# Substitutions in a minibinder against molybdenum cofactor biosynthesis protein B

The target was molybdenum cofactor biosynthesis protein B from Planctomycetota, possibly a single domain of it. Its site consisted mainly of loops and neighbouring helices, faced by two helices of a 76-residue minibinder.

Target sequence: MPTAAVITVSDSRSKGGAPDTGGPLAEEELRALGFEVTRRQVVPDEISAIRGAVSACRDAVDVIVTTGGTGVAPRDVTPEAVTPLCDRLLPGFGEIMRTGSFSKTPLSIISRGGAGVIGRTLVVMLPGSPKGVKDCLQLVGPAMKHVVKALAGQPMNCQGQPMI

Starting binder: GQKQLDELRFKSEAEYAYKFEKAWKKGLKRRKKDPSLKVKDEVYDKLEELYDEYEAKLAKDLDKLEKKLRKEAGLN

In silico complex, binder last:
Amino acid sequence: MPTAAVITVSDSRSKGGAPDTGGPLAEEELRALGFEVTRRQVVPDEISAIRGAVSACRDAVDVIVTTGGTGVAPRDVTPEAVTPLCDRLLPGFGEIMRTGSFSKTPLSIISRGGAGVIGRTLVVMLPGSPKGVKDCLQLVGPAMKHVVKALAGQPMNCQGQPMI
Amino acid sequence: GQKQLDELRFKSEAEYAYKFEKAWKKGLKRRKKDPSLKVKDEVYDKLEELYDEYEAKLAKDLDKLEKKLRKEAGLN
């Protein structure tokens, strides 16, 4: 069973002791997709904190899911924290999350969510709203499972390069 | 200035988080008794309602506070 970590990006939940809202929602949807959620944590809306949490989970889980910090407000910095860590970006994830949500949520086009690969770990940046988490994970779920299989089953030559 | 806006955001998000937790726990109990997709959808609809209310109220309160702070700064 592939494993996942959930990182909730929120100042009030990390600094003020408020309850985690992103963790329960993302965990439920990830379980429905066939992932075992093995880590959950909350970090503030700070580049160093988000980057540290993502880096700590790489190669320890198959998927990292973040929720929050993908809008256009000055405090929304999740893409700036995560994107530089990625070896490859998967722009189709962000595209389908925006366009596939458009009929229900026209403002989905302002979201800066997306996905990339860090080592053998897929990272997916989700919006903060409850239905945003649900809808986006349903839209990209099949692709997530495929990428995880490809990363886990990808053989390496003796120089550490993928054999395609 | 910016500190007062940040405090307002912090408080508003925390209030939402506590309302979310209460609704989520109530929803889990309801779904344990009736695990149908309809009940799950109703729980998520309630959660989204709370999120939309929080965002709408925060946007309005921030706009009001920002206008007040700019007016106070511009009087000098």

All structures and outcomes here were computed and remain unverified by experiment. Each mutant was compared with the parent sequence, meaning the best design up to that point.

## K40R, D45F and E48N

On binder helix 2, K40 and D45 formed salt bridges with target E29 and K131, respectively, while E48 packed on K131 and hydrogen-bonded to its backbone. The modelled interface after these substitutions was plausibly less stable. N48 kept the contacts of E48, but F45 found no steady partner and R40 lay near the like charge of target K134. The lost charge pairs were a likely cost.

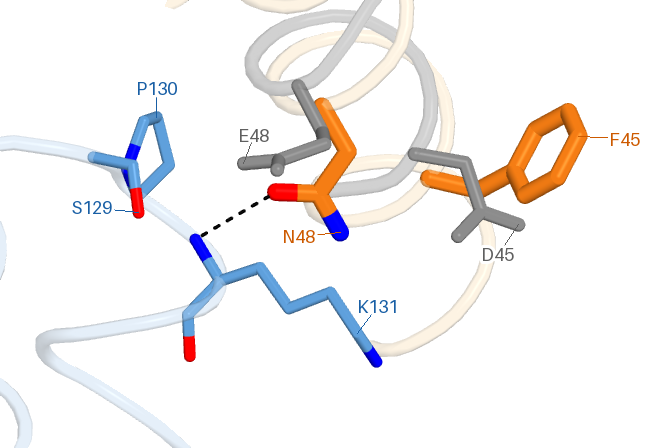
E48N and D45F by target S129, P130 and K131, with old side chains gray, new ones orange and target residues blue. In every panel, a dashed line is a polar contact in that particular model; only those that persist from model to model count as bonds in the text.

## A17W and Y44K

Binder A17, on helix 1, packed on target R13 and P19. Y44 lay against target L25 and K134 and hydrogen-bonded to E29. Compared with the parent sequence, this mutant was predicted to reduce affinity greatly. No reliable binding mode emerged. Tryptophan may have been too large for its space, or lysine a poor replacement for a packing ring.

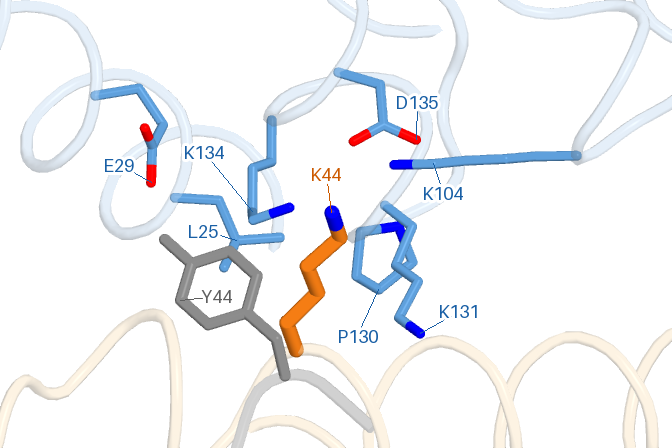
Y44K laid onto the parent's pose, near target L25, E29 and K134.

## F10I and E13L

On helix 1, F10 covered target loop residues D11, S12, K15 and G16, and E13 hydrogen-bonded to target S10 and S12. With these substitutions, the predicted interaction was severely undermined. The mutant could not be placed with confidence, perhaps because leucine cannot accept hydrogen bonds from the serines.

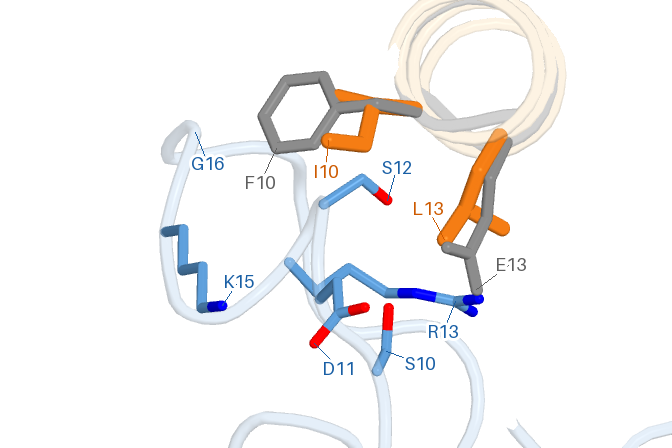
E13L and F10I laid onto the parent's pose, near target S10, D11, S12 and K15.

## R31K, D45P and E48Q

Binder R31 paired with target E28, while D45 and E48 engaged target K131. The computed interface was plausibly less stable afterwards. Q48 kept the backbone hydrogen bond, but K31 and P45 made no lasting contact. Losing the salt bridges probably mattered, and proline may also have strained helix 2.

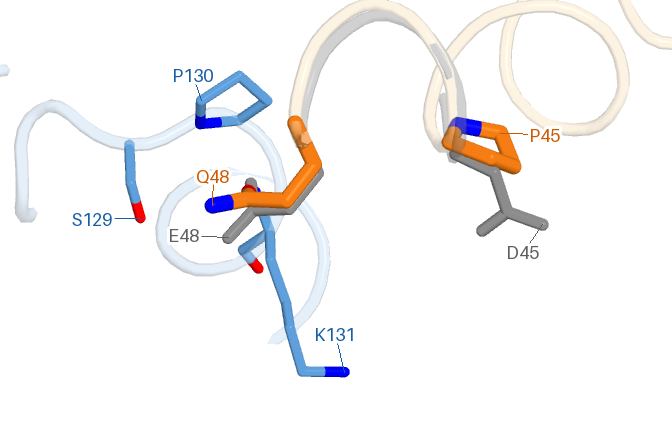
E48Q and D45P by target S129, P130 and K131.

## E13A, Y16W and E21R

Along helix 1, E13 bonded to target S10 and S12, Y16 rested on target T21, and E21 on target P19. These substitutions were predicted to reduce affinity sharply, and the binder's placement became uncertain. Alanine removed the carboxylate facing the serines, a possible cause that could not be separated from the other changes.

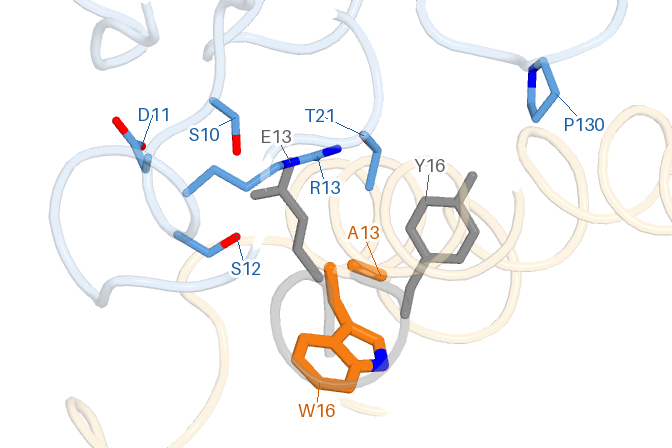
E13A and Y16W laid onto the parent's pose, near target S10, S12 and T21.

## F20L, L37Q and D52E

Binder F20 packed on target T21 and L25, whereas L37 and D52 on helix 2 had no steady partners. Due to these substitutions, the modelled interaction was reinforced, and the mutant became the parent sequence. L20 packed on target T21 and P130, and binder W24 also reached T21, although E48 lost its bond to the target K131 backbone. Q37 and E52 made no steady contact. Leucine may have fitted better than the ring, though its effect was not isolated.

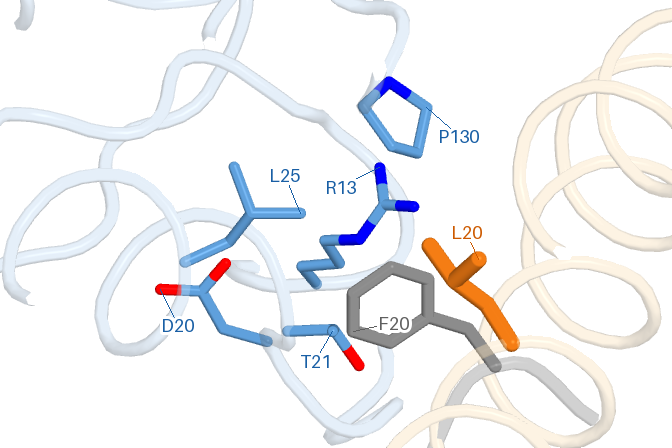
F20L among target T21, L25 and P130.

## R9K, E13T and L47Y

Binder R9 grazed target A73 and P74, and L47 packed on target P130. E13 bonded to target S10 and S12 and now also paired with R13. The predicted interface was far less stable after these substitutions, with no dependable pose. Threonine lacked the charge of glutamate, and tyrosine may have crowded the proline.

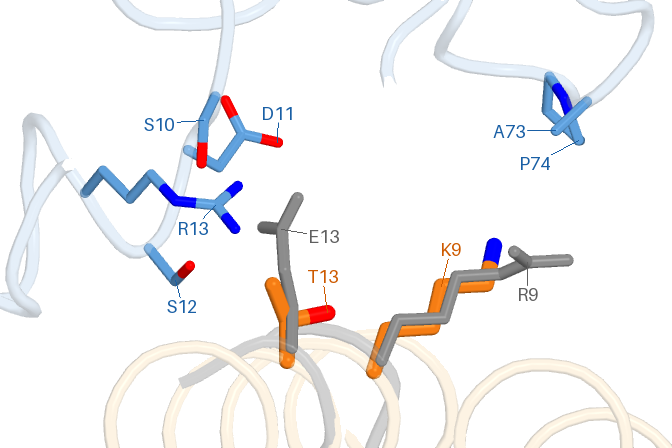
E13T and R9K laid onto the parent's pose, near target S10, S12, R13, A73 and P74.

## A14E and Y18K

On helix 1, A14 brushed target S12 and A18, and Y18 packed on target A18 and P19. This mutant was predicted to reduce affinity relative to the parent sequence. E14 remained peripheral and K18 had no steady contact. New hydrogen bonds from binder E48 apparently did not compensate for losing a ring against that nonpolar stretch of loop.

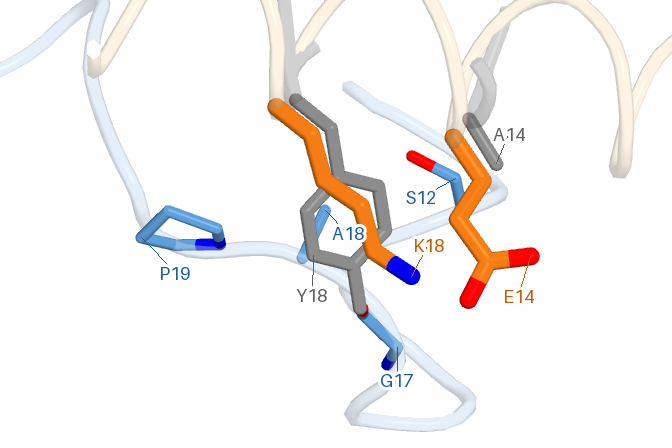
Y18K and A14E by target S12, A18 and P19.

## K40Y and Y44W

Binder K40 formed salt bridges with target E28 and E29. Y44 hydrogen-bonded to both and packed on target L25 and K134. Due to the substitutions, the computed interaction was undermined. Y40 bonded to target E29 and Q138, and W44 spread over L25, E29, P130 and K134. Broader packing seemed a poor trade for a positive charge and a hydroxyl beside the glutamates.

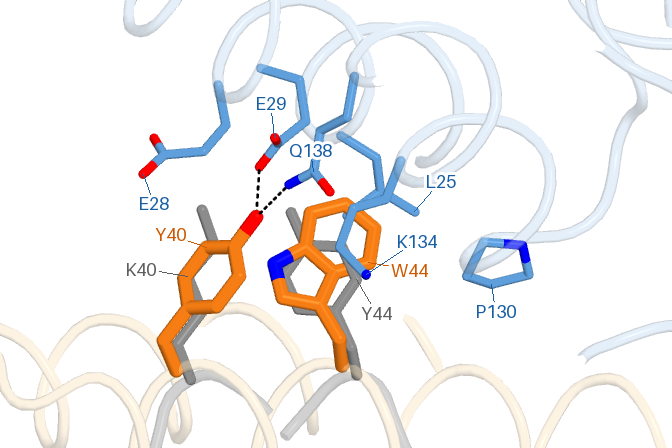
Y44W and K40Y among target L25, E28, E29, K134 and Q138.

## A17L and W24F

Binder A17 lightly touched target R13, A18, P19 and T21, and W24 packed on target T21 and L25. The modelled interface afterwards was plausibly much less stable. L17 pressed on target R13 and A18, F24 added target P24, and binder E13 lost its salt bridge to R13. Leucine may have displaced that arginine, but the contacts did not explain so large a drop.

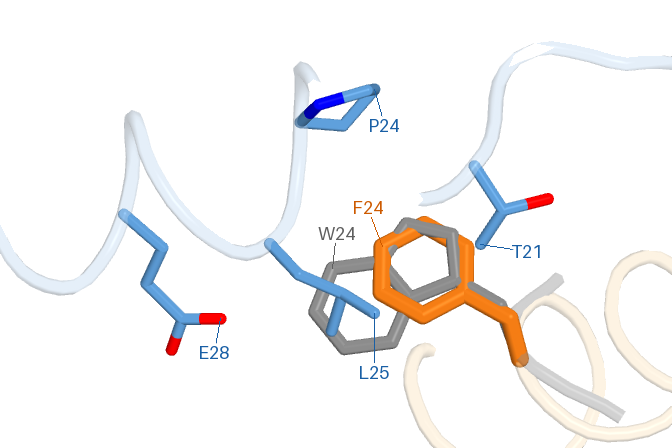
W24F by target T21, P24, L25 and E28.

## Y18L and Y44F

Binder Y18 covered target A18 and P19, while the Y44 hydroxyl bonded to target E28 and E29. These substitutions were predicted to reduce affinity. L18 held only P19, and F44 kept its packing on target L25 and K134 without the hydrogen bonds. Either loss could have been responsible.

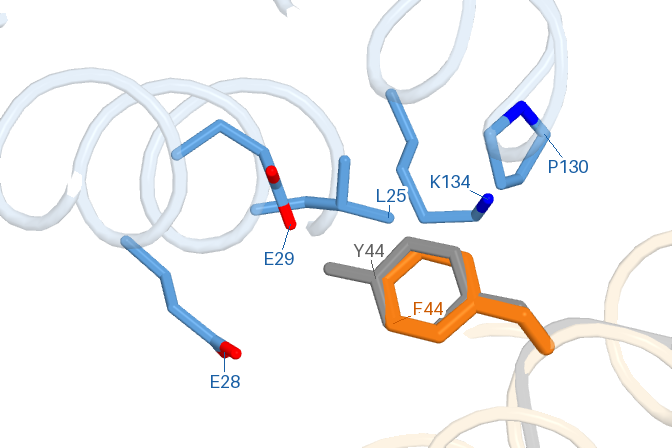
Y44F by target L25, E28, E29 and K134.

## E13D and L20V

Binder E13 engaged target S10, S12 and R13, and L20 spanned target T21 and P130. With both shortened, the predicted interaction was undermined. D13 kept the R13 salt bridge and a bond to S12, but lost S10 and the S12 backbone. V20 reached only T21, and binder Y44 lost its bond to target E29. Reduced reach at either position may have been the cost in this combination.

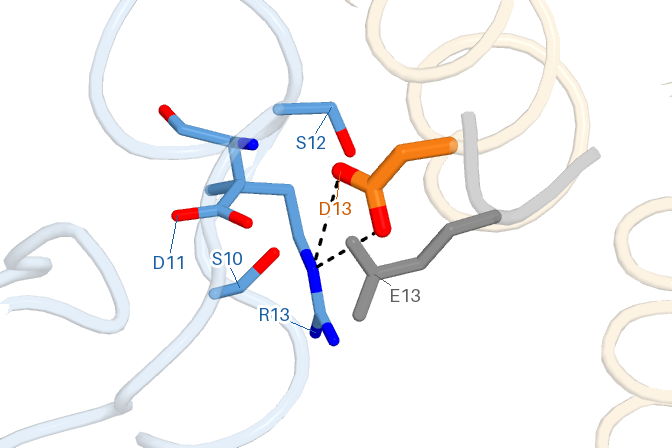
E13D by target S10, D11, S12 and R13.

## L20R and E48Y

Binder L20 sat on target T21 and P130, and E48 lay against target K131. The computed interface after these substitutions was plausibly far less stable, and no convincing pose was found. Arginine brought charge into a packing position, while tyrosine removed an acid beside the target lysine; both were possible liabilities.

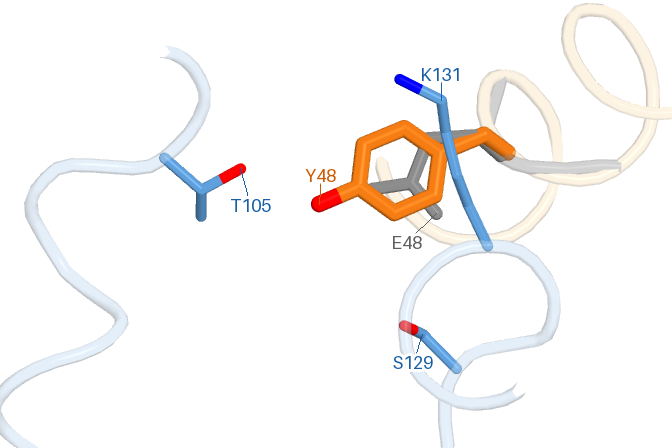
E48Y laid onto the parent's pose, near target T105, S129 and K131.

## F10Q and L47V

Binder F10 lay over target D11, S12, K15 and G16, and L47 met target P130. Compared with the parent sequence, the mutant was predicted to lose much of its affinity. Its position on the target was unresolved. Glutamine may have fitted the loop poorly, or valine fallen short of the proline.

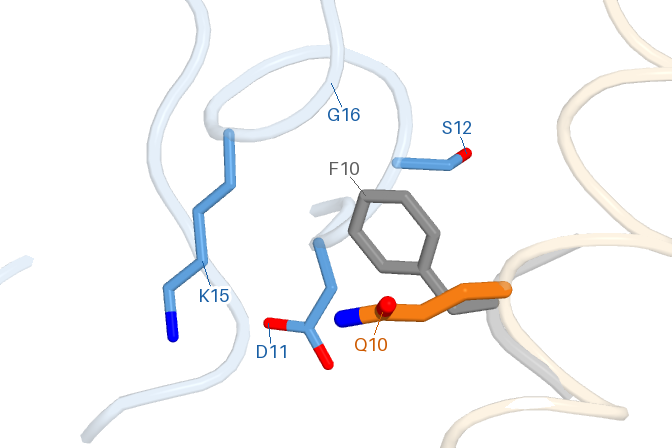
F10Q laid onto the parent's pose, near target D11, S12, K15 and G16.

## R9L, F10L and L20M

Binder R9 skimmed target A73 and P74, F10 covered the loop around target S12, and L20 packed on target T21 and P130. Due to these substitutions, the modelled interaction was badly undermined. L9 had no steady partner, L10 only grazed S12, and M20 kept T21 alone. Leucine seemed to give up the ring's loop coverage without offering polar bonds in return. Binder K40 and Y44 also lost links to the target glutamates.

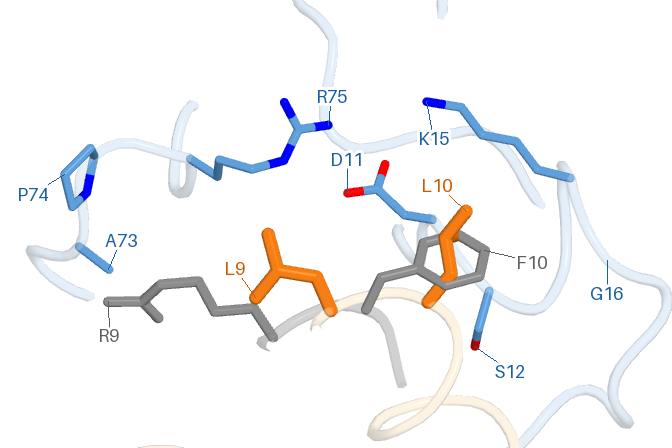
F10L and R9L near target D11, S12, K15, P74 and R75.

## F10D and E55K

Binder F10 packed on target D11, S12, K15 and G16, while E55 on helix 2 had no steady contact. The predicted interface was plausibly more stable afterwards, and this mutant became the parent sequence. D10 hydrogen-bonded to the target R13 backbone and packed on R13 and S14; K55 stayed unengaged. Binder Y18 gained a bond to the target G17 backbone, though E13 lost its salt bridge and L20 lost target P130. A short polar side chain may have suited the loop's exposed backbone, but a contribution from E55K could not be excluded.

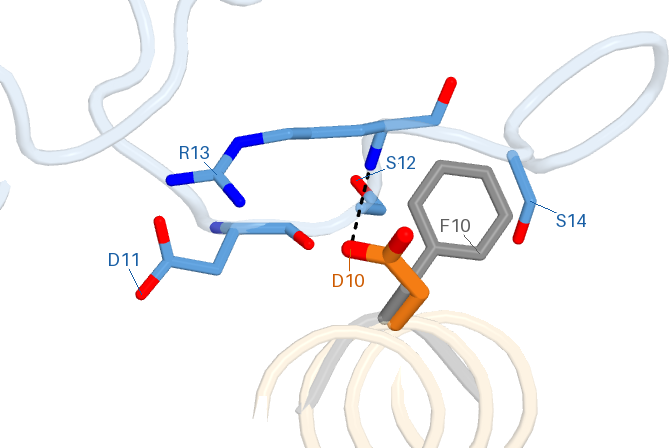
F10D by target D11, S12, R13 and S14, with the old binder laid onto the new pose.

## D10S and E13D

Binder D10 bonded to the target R13 backbone, and E13 bonded to target S10 and packed on S10 and S12. These substitutions were predicted to enhance affinity, and both were kept. Binder S10 and D13 each hydrogen-bonded to the target D11 backbone, S10 also bonded to target S14, and A14 settled on target S12. D13 lay near the like charges of target D11 and D45, a possible penalty. Since E13D had lost ground alongside L20V, its value probably depended on its neighbours, with serine perhaps leaving room and easing repulsion.

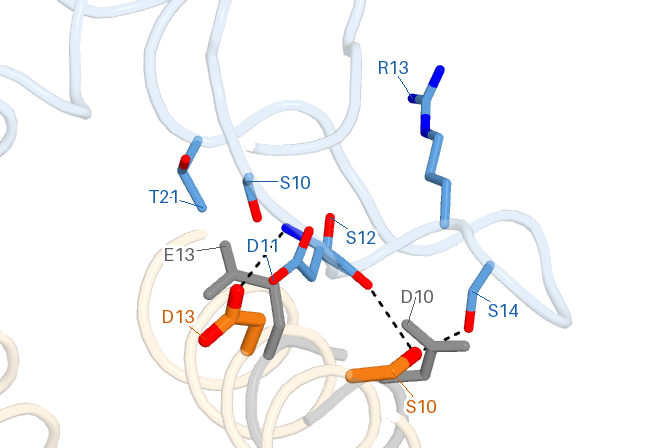
E13D and D10S by target S10, D11, S12 and S14.

## What the predictions favored

The last mutant was the best overall, with a confidently modelled interface and a predicted outcome far better than the start. It carried F10S, E13D, F20L, L37Q, D52E and E55K.

Final binder: GQKQLDELRSKSDAEYAYKLEKAWKKGLKRRKKDPSQKVKDEVYDKLEELYEEYKAKLAKDLDKLEKKLRKEAGLN

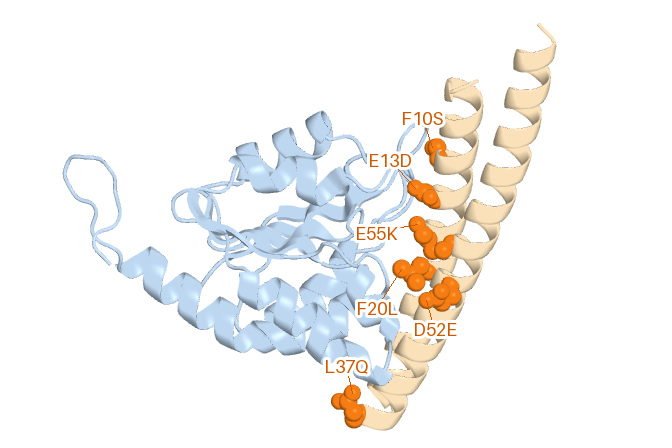
The final complex, with the target pale blue, the binder pale orange and side chains differing from the start as orange spheres.

Because substitutions always came in groups, each preference remained an inference. At the target loop from S10 to S14, the predictions favored a short hydrogen-bonding side chain at binder position 10 and an acid at 13. Mutants with isoleucine, leucine or glutamine at 10, or an uncharged residue at 13, all fared much worse.

The middle of the site favored fitted packing: a small binder A17 and aromatic Y18 against target P19, L20 on T21, and W24 over P24 and L25. On helix 2, Y44, L47 and Y51 enclosed target P130. Around this packing, the favored charges were complementary, with binder R31 and K40 facing the target E28/E29 patch, D45 and E48 facing target K131, and D6 and E7 paired with target R75 and K15.

The predictions argued against enlarging binder position 17, replacing the leucines at 20 and 47 or the aromatics at 18, 24 and 44, and breaking the salt bridges to target E28, E29 and K131.